# Shaping a nanobody against the copper chaperone PCu(A)C

The target is PCu(A)C from Betaproteobacteria: MLKKKLYFVLTILVTMLLACSKQAPEISITDNWVRATAEGQEVGAAYMTITSTSDTRLVKVESSASDSVEIHSMIMENGVMKMRMLEQLDLKANTPNKLAPGEFHLMLFDLKKPLKAGETVSFALHFKNQAGKESLVTVSSPILAEQP

The starting nanobody, numbered sequentially along its chain, is: QLQLQESGPGLVKPSETLSLTCTVSGGSISRGGAIWGWIRQPPGKGLEWIGHIFLGGDTFYNPSLENRVTISVDTSKNQFSLKLSSVTAADTAVYYCARAIIPKGGEPSLKLDYRGQGTLVTVSS

Here is the predicted structure of the unmutated complex.
Amino acid sequence: MLKKKLYFVLTILVTMLLACSKQAPEISITDNWVRATAEGQEVGAAYMTITSTSDTRLVKVESSASDSVEIHSMIMENGVMKMRMLEQLDLKANTPNKLAPGEFHLMLFDLKKPLKAGETVSFALHFKNQAGKESLVTVSSPILAEQP
Amino acid sequence: QLQLQESGPGLVKPSETLSLTCTVSGGSISRGGAIWGWIRQPPGKGLEWIGHIFLGGDTFYNPSLENRVTISVDTSKNQFSLKLSSVTAADTAVYYCARAIIPKGGEPSLKLDYRGQGTLVTVSS
Repeated sequence: MLKKKLYFVLTILVTMLLACSKQAPEISITDNWVRATAEGQEVGAAYMTITSTSDTRLVKVESSASDSVEIHSMIMENGVMKMRMLEQLDLKANTPNKLAPGEFHLMLFDLKKPLKAGETVSFALHFKNQAGKESLVTVSSPILAEQP
Repeated sequence: QLQLQESGPGLVKPSETLSLTCTVSGGSISRGGAIWGWIRQPPGKGLEWIGHIFLGGDTFYNPSLENRVTISVDTSKNQFSLKLSSVTAADTAVYYCARAIIPKGGEPSLKLDYRGQGTLVTVSS
């Protein structure tokens, strides 16, 4: 009787562990798009909403469309607008974090070619949680002439 | 040499709309890597950022003014403009149009690398 109860508990535990391994992705990217550029424009802007089920940090963004991608913020201090490059963006669990015009945004420097409406740009987003675990999310963003 | 020149009425009545145009010469406003903006200096005060626009229409406005300000670009005339609605005497200032380039790595403050000579706009009855 005790051995049967032990096997039953172990079976339940194993089943629960397997079920946990099939949970939804931790990080989701929505409302993502890239501003189309004019001829000769060497800098682009990209926008998205990032939601994570746990506290994490966006620590690096890469794209084949440009030589570097930086996270920028715009802050008003004493009547002066300041633009700052962030080395990381802290993301609160279960809170949509908007990278939108006038807030945080991604700047694409040294564009390799013009960004044309109707095409896409691929991004690799690198995250690091409080324990130092790294994760990578890739997303394809449409290029748009106007904010959706 | 890139040159910026403000134009528009120097006198505006209270409650009306202040409207200024910046004409760019010696270079194309369509050339990438730049932002185009407006700043002002009220009498006896420091510079105040009004807002700027990326080519393609992304605008960034001073929150204290955002309900009253519109910045737009006319690439066919190589110009960009400022409209500030519902003006009062507090809007009397020297207005400058300007260009800045966003450097890699950012800067603590956005500094204008080219600006116009400035135009005084007085809000008075």

All structures and binding outcomes here are computed, with no experiment behind them.

## The CDR2 and CDR3 loops

The first mutant combines Leu55Phe, Phe60Asp, Gly105Ala and Glu107Arg, which are predicted to compromise binding severely. The binder's Phe60 originally rests against target Met74, Pro101, Gly102 and His105, a largely nonpolar patch that probably suits aspartate poorly. The mutant cannot be placed reliably on the target, however, so the cause stays uncertain.

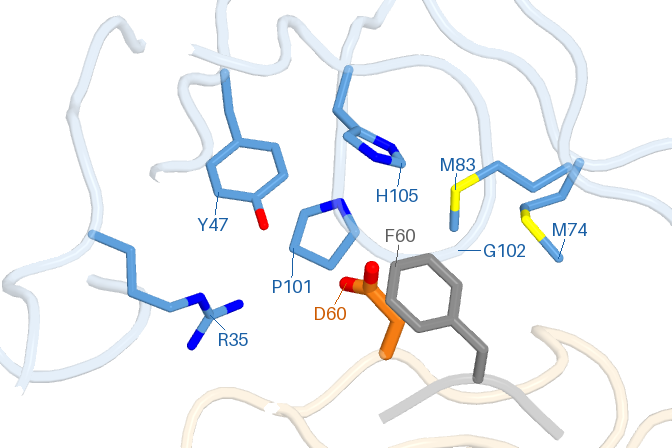
Phe60Asp, with the old side chain gray, the new one orange, and target residues including Met74, Pro101 and His105 blue. Dashes in these pictures mark polar contacts in a single prediction; the discussion ignores those that don't recur across predictions.

With Gly56Trp and Ser109Pro in place, the binder is predicted to outbind the starting design, and both are kept. Trp56 retains glycine's backbone hydrogen bond to target Arg35 and adds packing against Arg35, Gln41, Val43, Ala45 and Met107. Binder residue 109 moves from target Lys82 to Val80. The broad indole plausibly covers unused surface, though proline may also contribute.

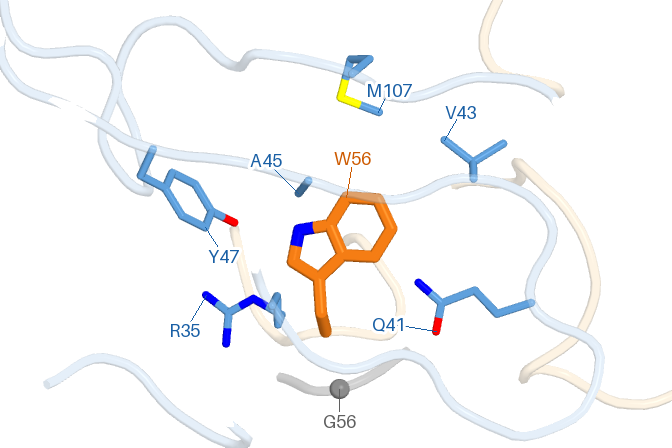
Gly56Trp among target Arg35, Gln41, Val43, Ala45 and Met107.

With Thr59Ser and Leu110Val, the modelled complex seems more loosely bound, so neither is kept. Binder residue 59 only grazes target Gly102 either way. Val110 still meets target Met83 but loses leucine's packing and backbone hydrogen bond with Met81, suggesting that the shorter side chain fits this strand less well.

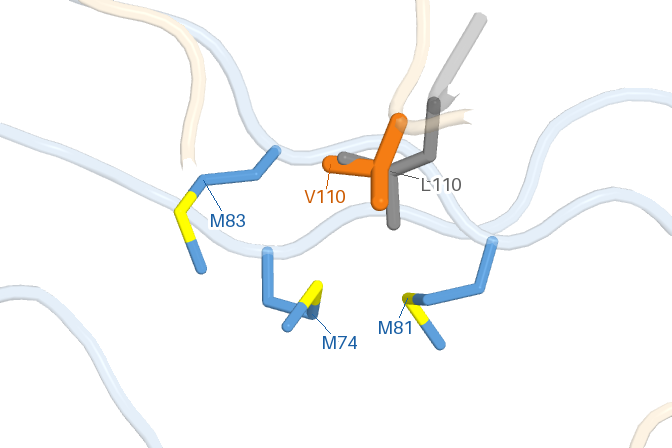
Leu110Val beside target Met74, Met81 and Met83.

## CDR1 and the target strand around Met83

Arg31Gly, Gly33Ala, Gly106Glu and Glu107Val are predicted to boost binding and are carried forward. The binder's Ala33 settles against target Val43, while its unchanged Gly32 gains backbone hydrogen bonds to target Gly40 and Glu42, perhaps because CDR1 can now lie closer. In CDR3, Val107 trades a backbone bond with target Met83 for packing on Arg84, and binder Glu106 makes little contact.

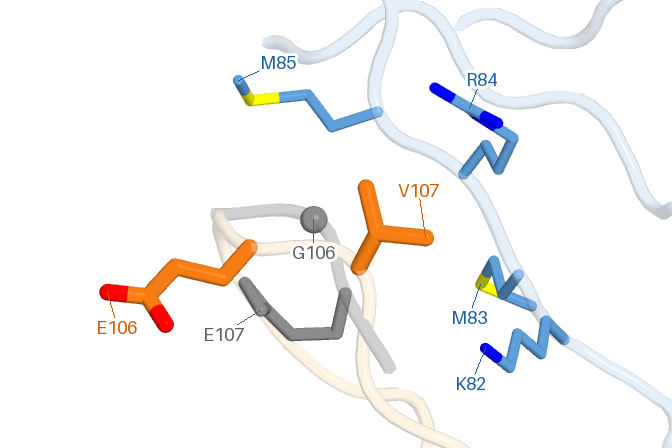
Glu107Val and Gly106Glu along target Lys82, Met83, Arg84 and Met85.

With Gly32Asn, Leu55Gln, Gly105Asn and Pro108Phe in place, the binder is expected to fall far short of the best design so far. Asn32 loses the backbone bonds to target Gly40 and Glu42, while the other substituted positions keep their contacts. Glycine allows close approaches and unusual backbone angles, which CDR1 may need here.

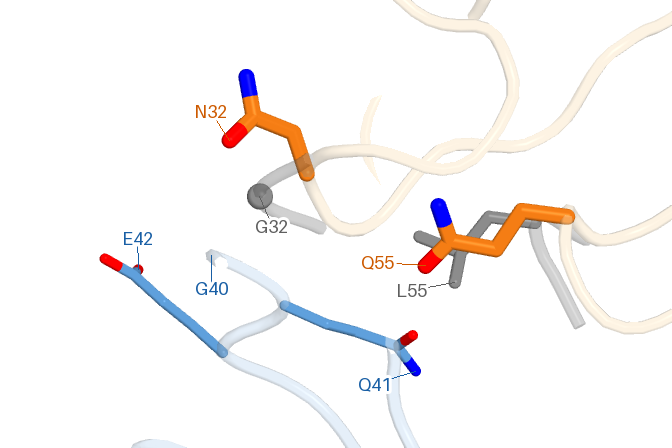
Gly32Asn and Leu55Gln near target Gly40, Gln41 and Glu42.

With Leu55Ile and Val107Gly, the computed complex seems more tightly bound, and both stay. Ile55 meets target Gln41 as leucine does. Gly107 gives up packing on target Arg84 but restores the backbone bond to Met83, and binder Glu106 gains a hydrogen bond to the backbone of target Met85. Better pairing with this strand may explain the gain.

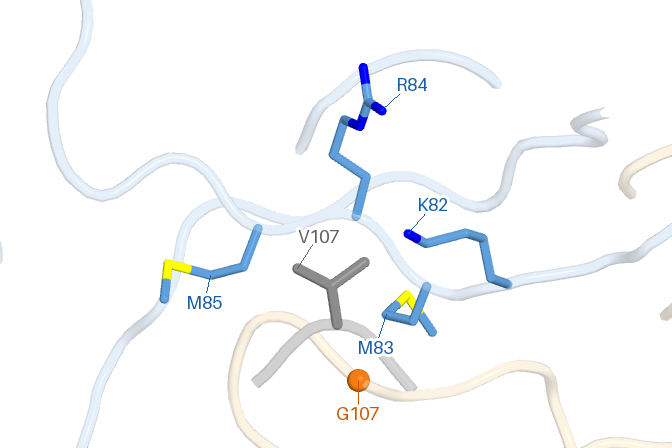
Val107Gly beside target Lys82, Met83, Arg84 and Met85.

Trp56Pro, Pro103Arg, Pro109Ser and Leu112Ile are predicted to weaken binding sharply and are discarded. Pro56 still touches target Arg35 but loses the hydrogen bond to it, along with packing on Val43, Ala45 and Met107. Proline lacks both a backbone NH and tryptophan's reach, making it a likely culprit, although binder Arg103 also loses packing on target Met83.

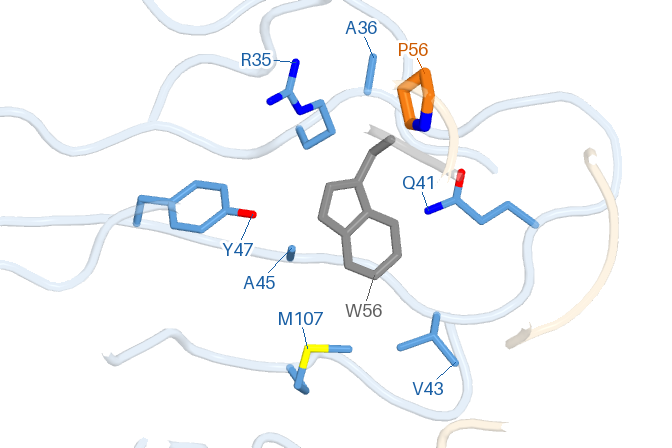
Trp56Pro among target Arg35, Val43, Ala45 and Met107.

## The CDR3 tip and its charged neighbours

With Gly32His, Ile102Val, Lys104Asn and Gly105Thr in place, the binder is predicted to trail the best design so far by a wide margin. His32 loses the backbone bonds to target Gly40 and Glu42. Binder residues 102 and 104 both leave target Phe109, and neutral Asn104 cannot keep the salt bridge to target Asp110. The binder's Thr105 loses the backbone bond to target Glu70. Any of these losses could matter.

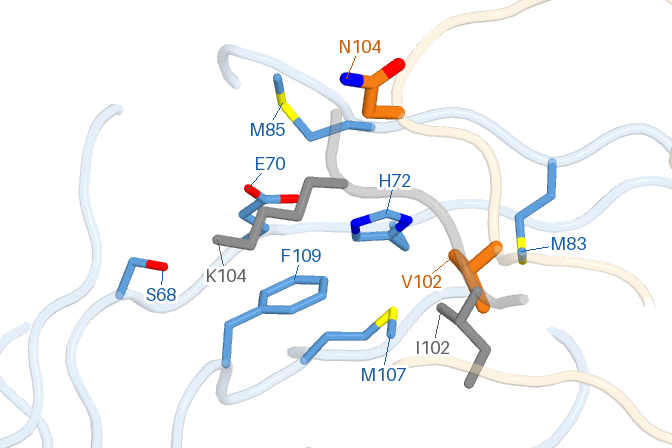
Ile102Val and Lys104Asn near target Met83, Met85, Met107 and Phe109.

With Gly31Asp and Glu106Gln, the modelled complex seems far more loosely bound, and the pair is dropped. Binder Glu106 forms a salt bridge with target Lys82 and contacts Arg84 and Met85, whereas uncharged glutamine lies against target Glu87. The binder's Asp31 finds no lasting partner, and neighbouring Gly32 loses its backbone bonds, so both loops may be disturbed.

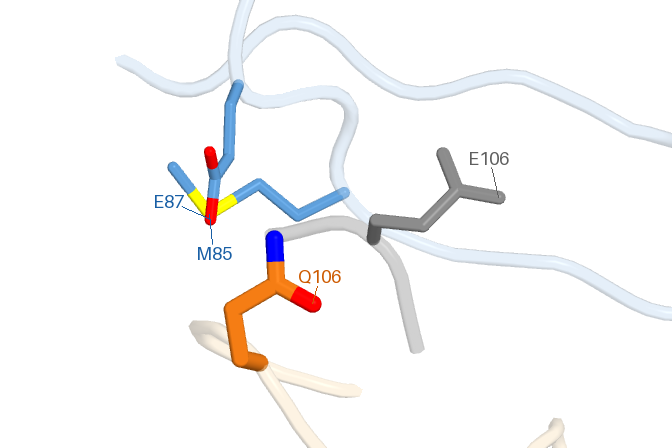
Glu106Gln near target Met85 and Glu87, with the old binder laid onto the new pose.

Ala100Ser, Pro103Leu, Gly107Val and Pro108Asp are predicted to strengthen binding and are all kept. Asp108 forms a salt bridge with target Lys82, which proline only brushes. Binder Val107 now packs against target Met83 while keeping the backbone bond, and binder Gly105 gains a backbone bond to target Met85. The new Ser100 and Leu103 make little or no contact. Both removing and restoring Val107 accompany gains, so its value probably depends on its neighbours.

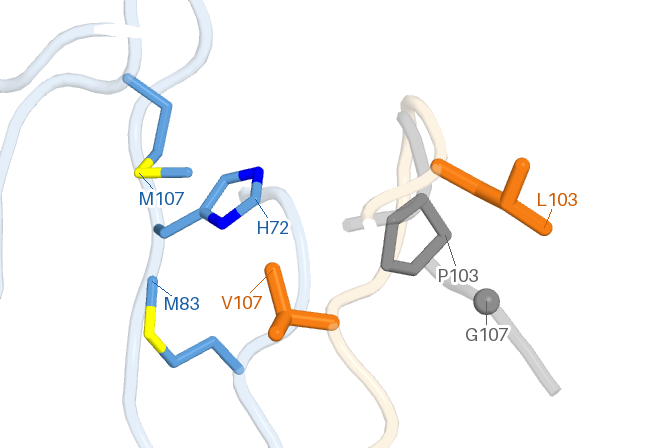
Gly107Val and Pro103Leu near target His72, Met83 and Met107, with the old binder laid onto the new pose.

## CDR2 between target Arg35 and His105

With Ser30Thr, Asp58Glu and Leu112Ile in place, the binder is expected to outbind the best design so far, and replaces it. Residue 58 gives up a salt bridge to target Arg35 and a hydrogen bond to Tyr47. Glutamate, one methylene longer, instead hydrogen-bonds to target His105 and the Gly102 backbone, packing on Pro101 and His105. Binder Thr30 settles on target Ala38 and may share the credit, while binder Ile112 makes no stable contact.

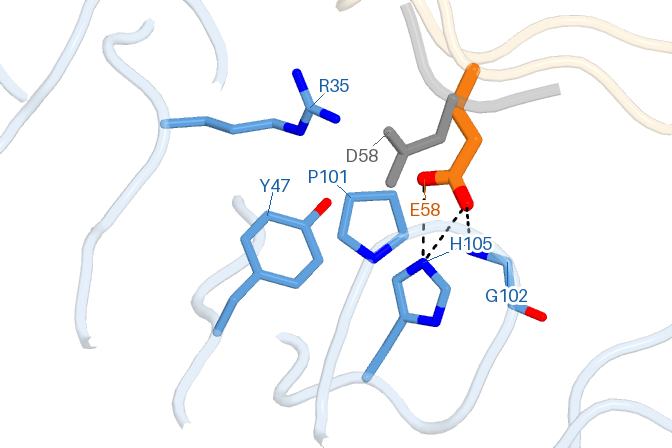
Asp58Glu among target Arg35, Tyr47, Pro101, Gly102 and His105.

With Gly32Arg, Trp56Gly, Lys104Arg and Val107Gly, the computed complex seems much more loosely bound, and none is kept. Arg104 preserves lysine's contacts, which points to the other substitutions. Arg32 loses the CDR1 backbone bonds, Gly56 loses packing on target Arg35, Gly44 and Ala45, and binder Gly107 only skims target Met83. The whole binder also shifts.

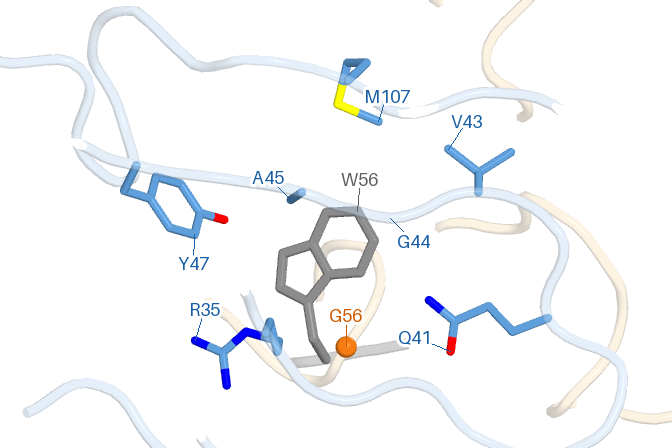
Trp56Gly beside target Arg35, Gly44 and Ala45.

His52Ile and Glu58Val are predicted to compromise binding heavily and are set aside. Ile52 packs more fully on target Met81, but binder Val58 loses glutamate's hold on target Pro101, Gly102 and His105. A short nonpolar side chain cannot supply those hydrogen bonds, and the added packing apparently does not compensate.

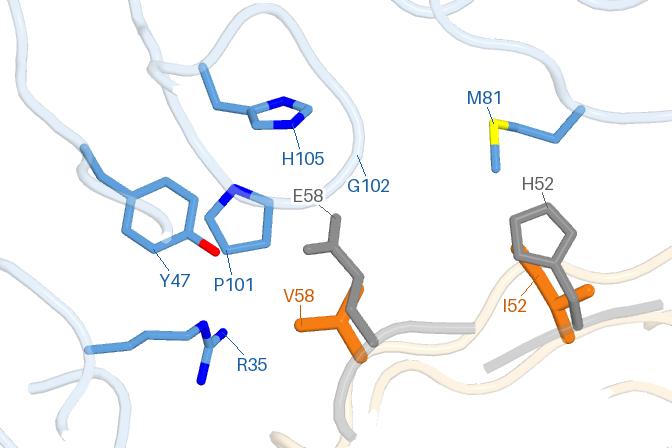
Glu58Val and His52Ile near target Met81, Pro101, Gly102 and His105.

With Gly32Arg and Glu58Asn in place, the binder is predicted to greatly underperform the best design so far. Asn58 is polar but only grazes target Arg35, Tyr47, Pro101 and Gly102, suggesting that polarity alone is insufficient. Binder Arg32 again loses the backbone bonds, so the effects cannot be separated.

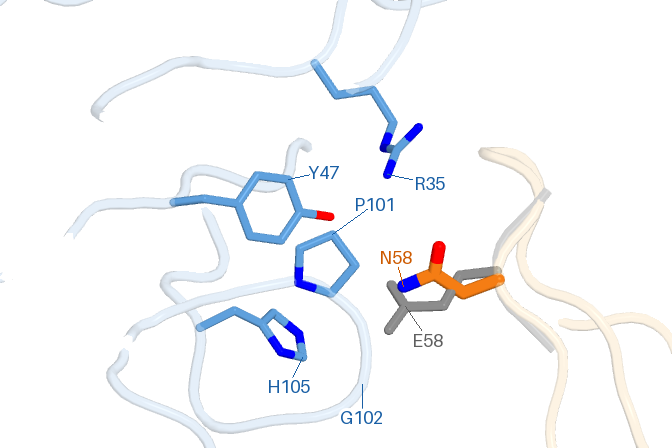
Glu58Asn among target Arg35, Tyr47, Pro101, Gly102 and His105.

With Gly32Asn and Glu58Thr, the modelled complex seems far less tightly bound, and the pair is rejected. Thr58 hydrogen-bonds to target Arg35 but loses the contacts with Pro101, Gly102 and His105, probably for lack of reach. Binder Asn32 merely brushes target Gly40 and Glu42, where glycine pairs with their backbone.

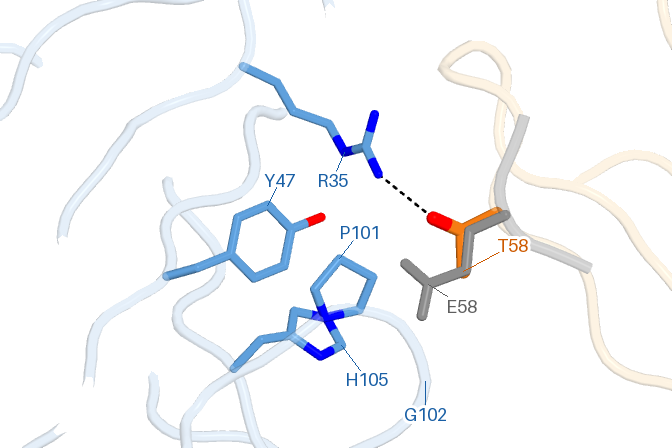
Glu58Thr among target Arg35, Tyr47, Pro101, Gly102 and His105.

## The whole interface

The best design overall is the mutant that adds Ser30Thr, Asp58Glu and Leu112Ile to the substitutions kept earlier. It has a confidently modelled interface and is predicted to bind far better than the start.

Its sequence is: QLQLQESGPGLVKPSETLSLTCTVSGGSITGGAAIWGWIRQPPGKGLEWIGHIFIWGETFYNPSLENRVTISVDTSKNQFSLKLSSVTAADTAVYYCARSIILKGEVDPLKIDYRGQGTLVTVSS

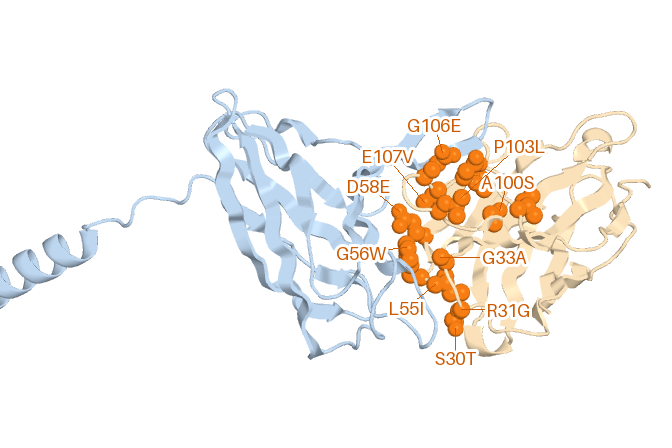
The final complex, with the target pale blue, the binder pale orange and side chains that differ from the start as orange spheres.

Because substitutions always arrive in groups, preferences at single positions are inferences. In CDR1 and CDR2, the predictions favor glycine at 32 for backbone pairing with target Gly40 and Glu42, a large aromatic at 56 against target Arg35 and Ala45, and glutamate at 58 reaching target Gly102 and His105. The binder's aromatic Trp49 and Phe60 cover the nonpolar surface around target Met81.

In CDR3, they favor a backbone that pairs with target Met83 and Met85, with nonpolar residues at 102 against target Phe109 and at 109 and 110 against target Val80. Complementary charges surround these: positive at 104 for target Asp110, and negative at 106 and 108 for target Arg84 and Lys82.

The predictions disfavor mutants that add a side chain at binder position 32, shrink Trp56 or Leu110, put a short neutral residue at 58, place aspartate at 31 or 60, or remove the charge at 104 or 106.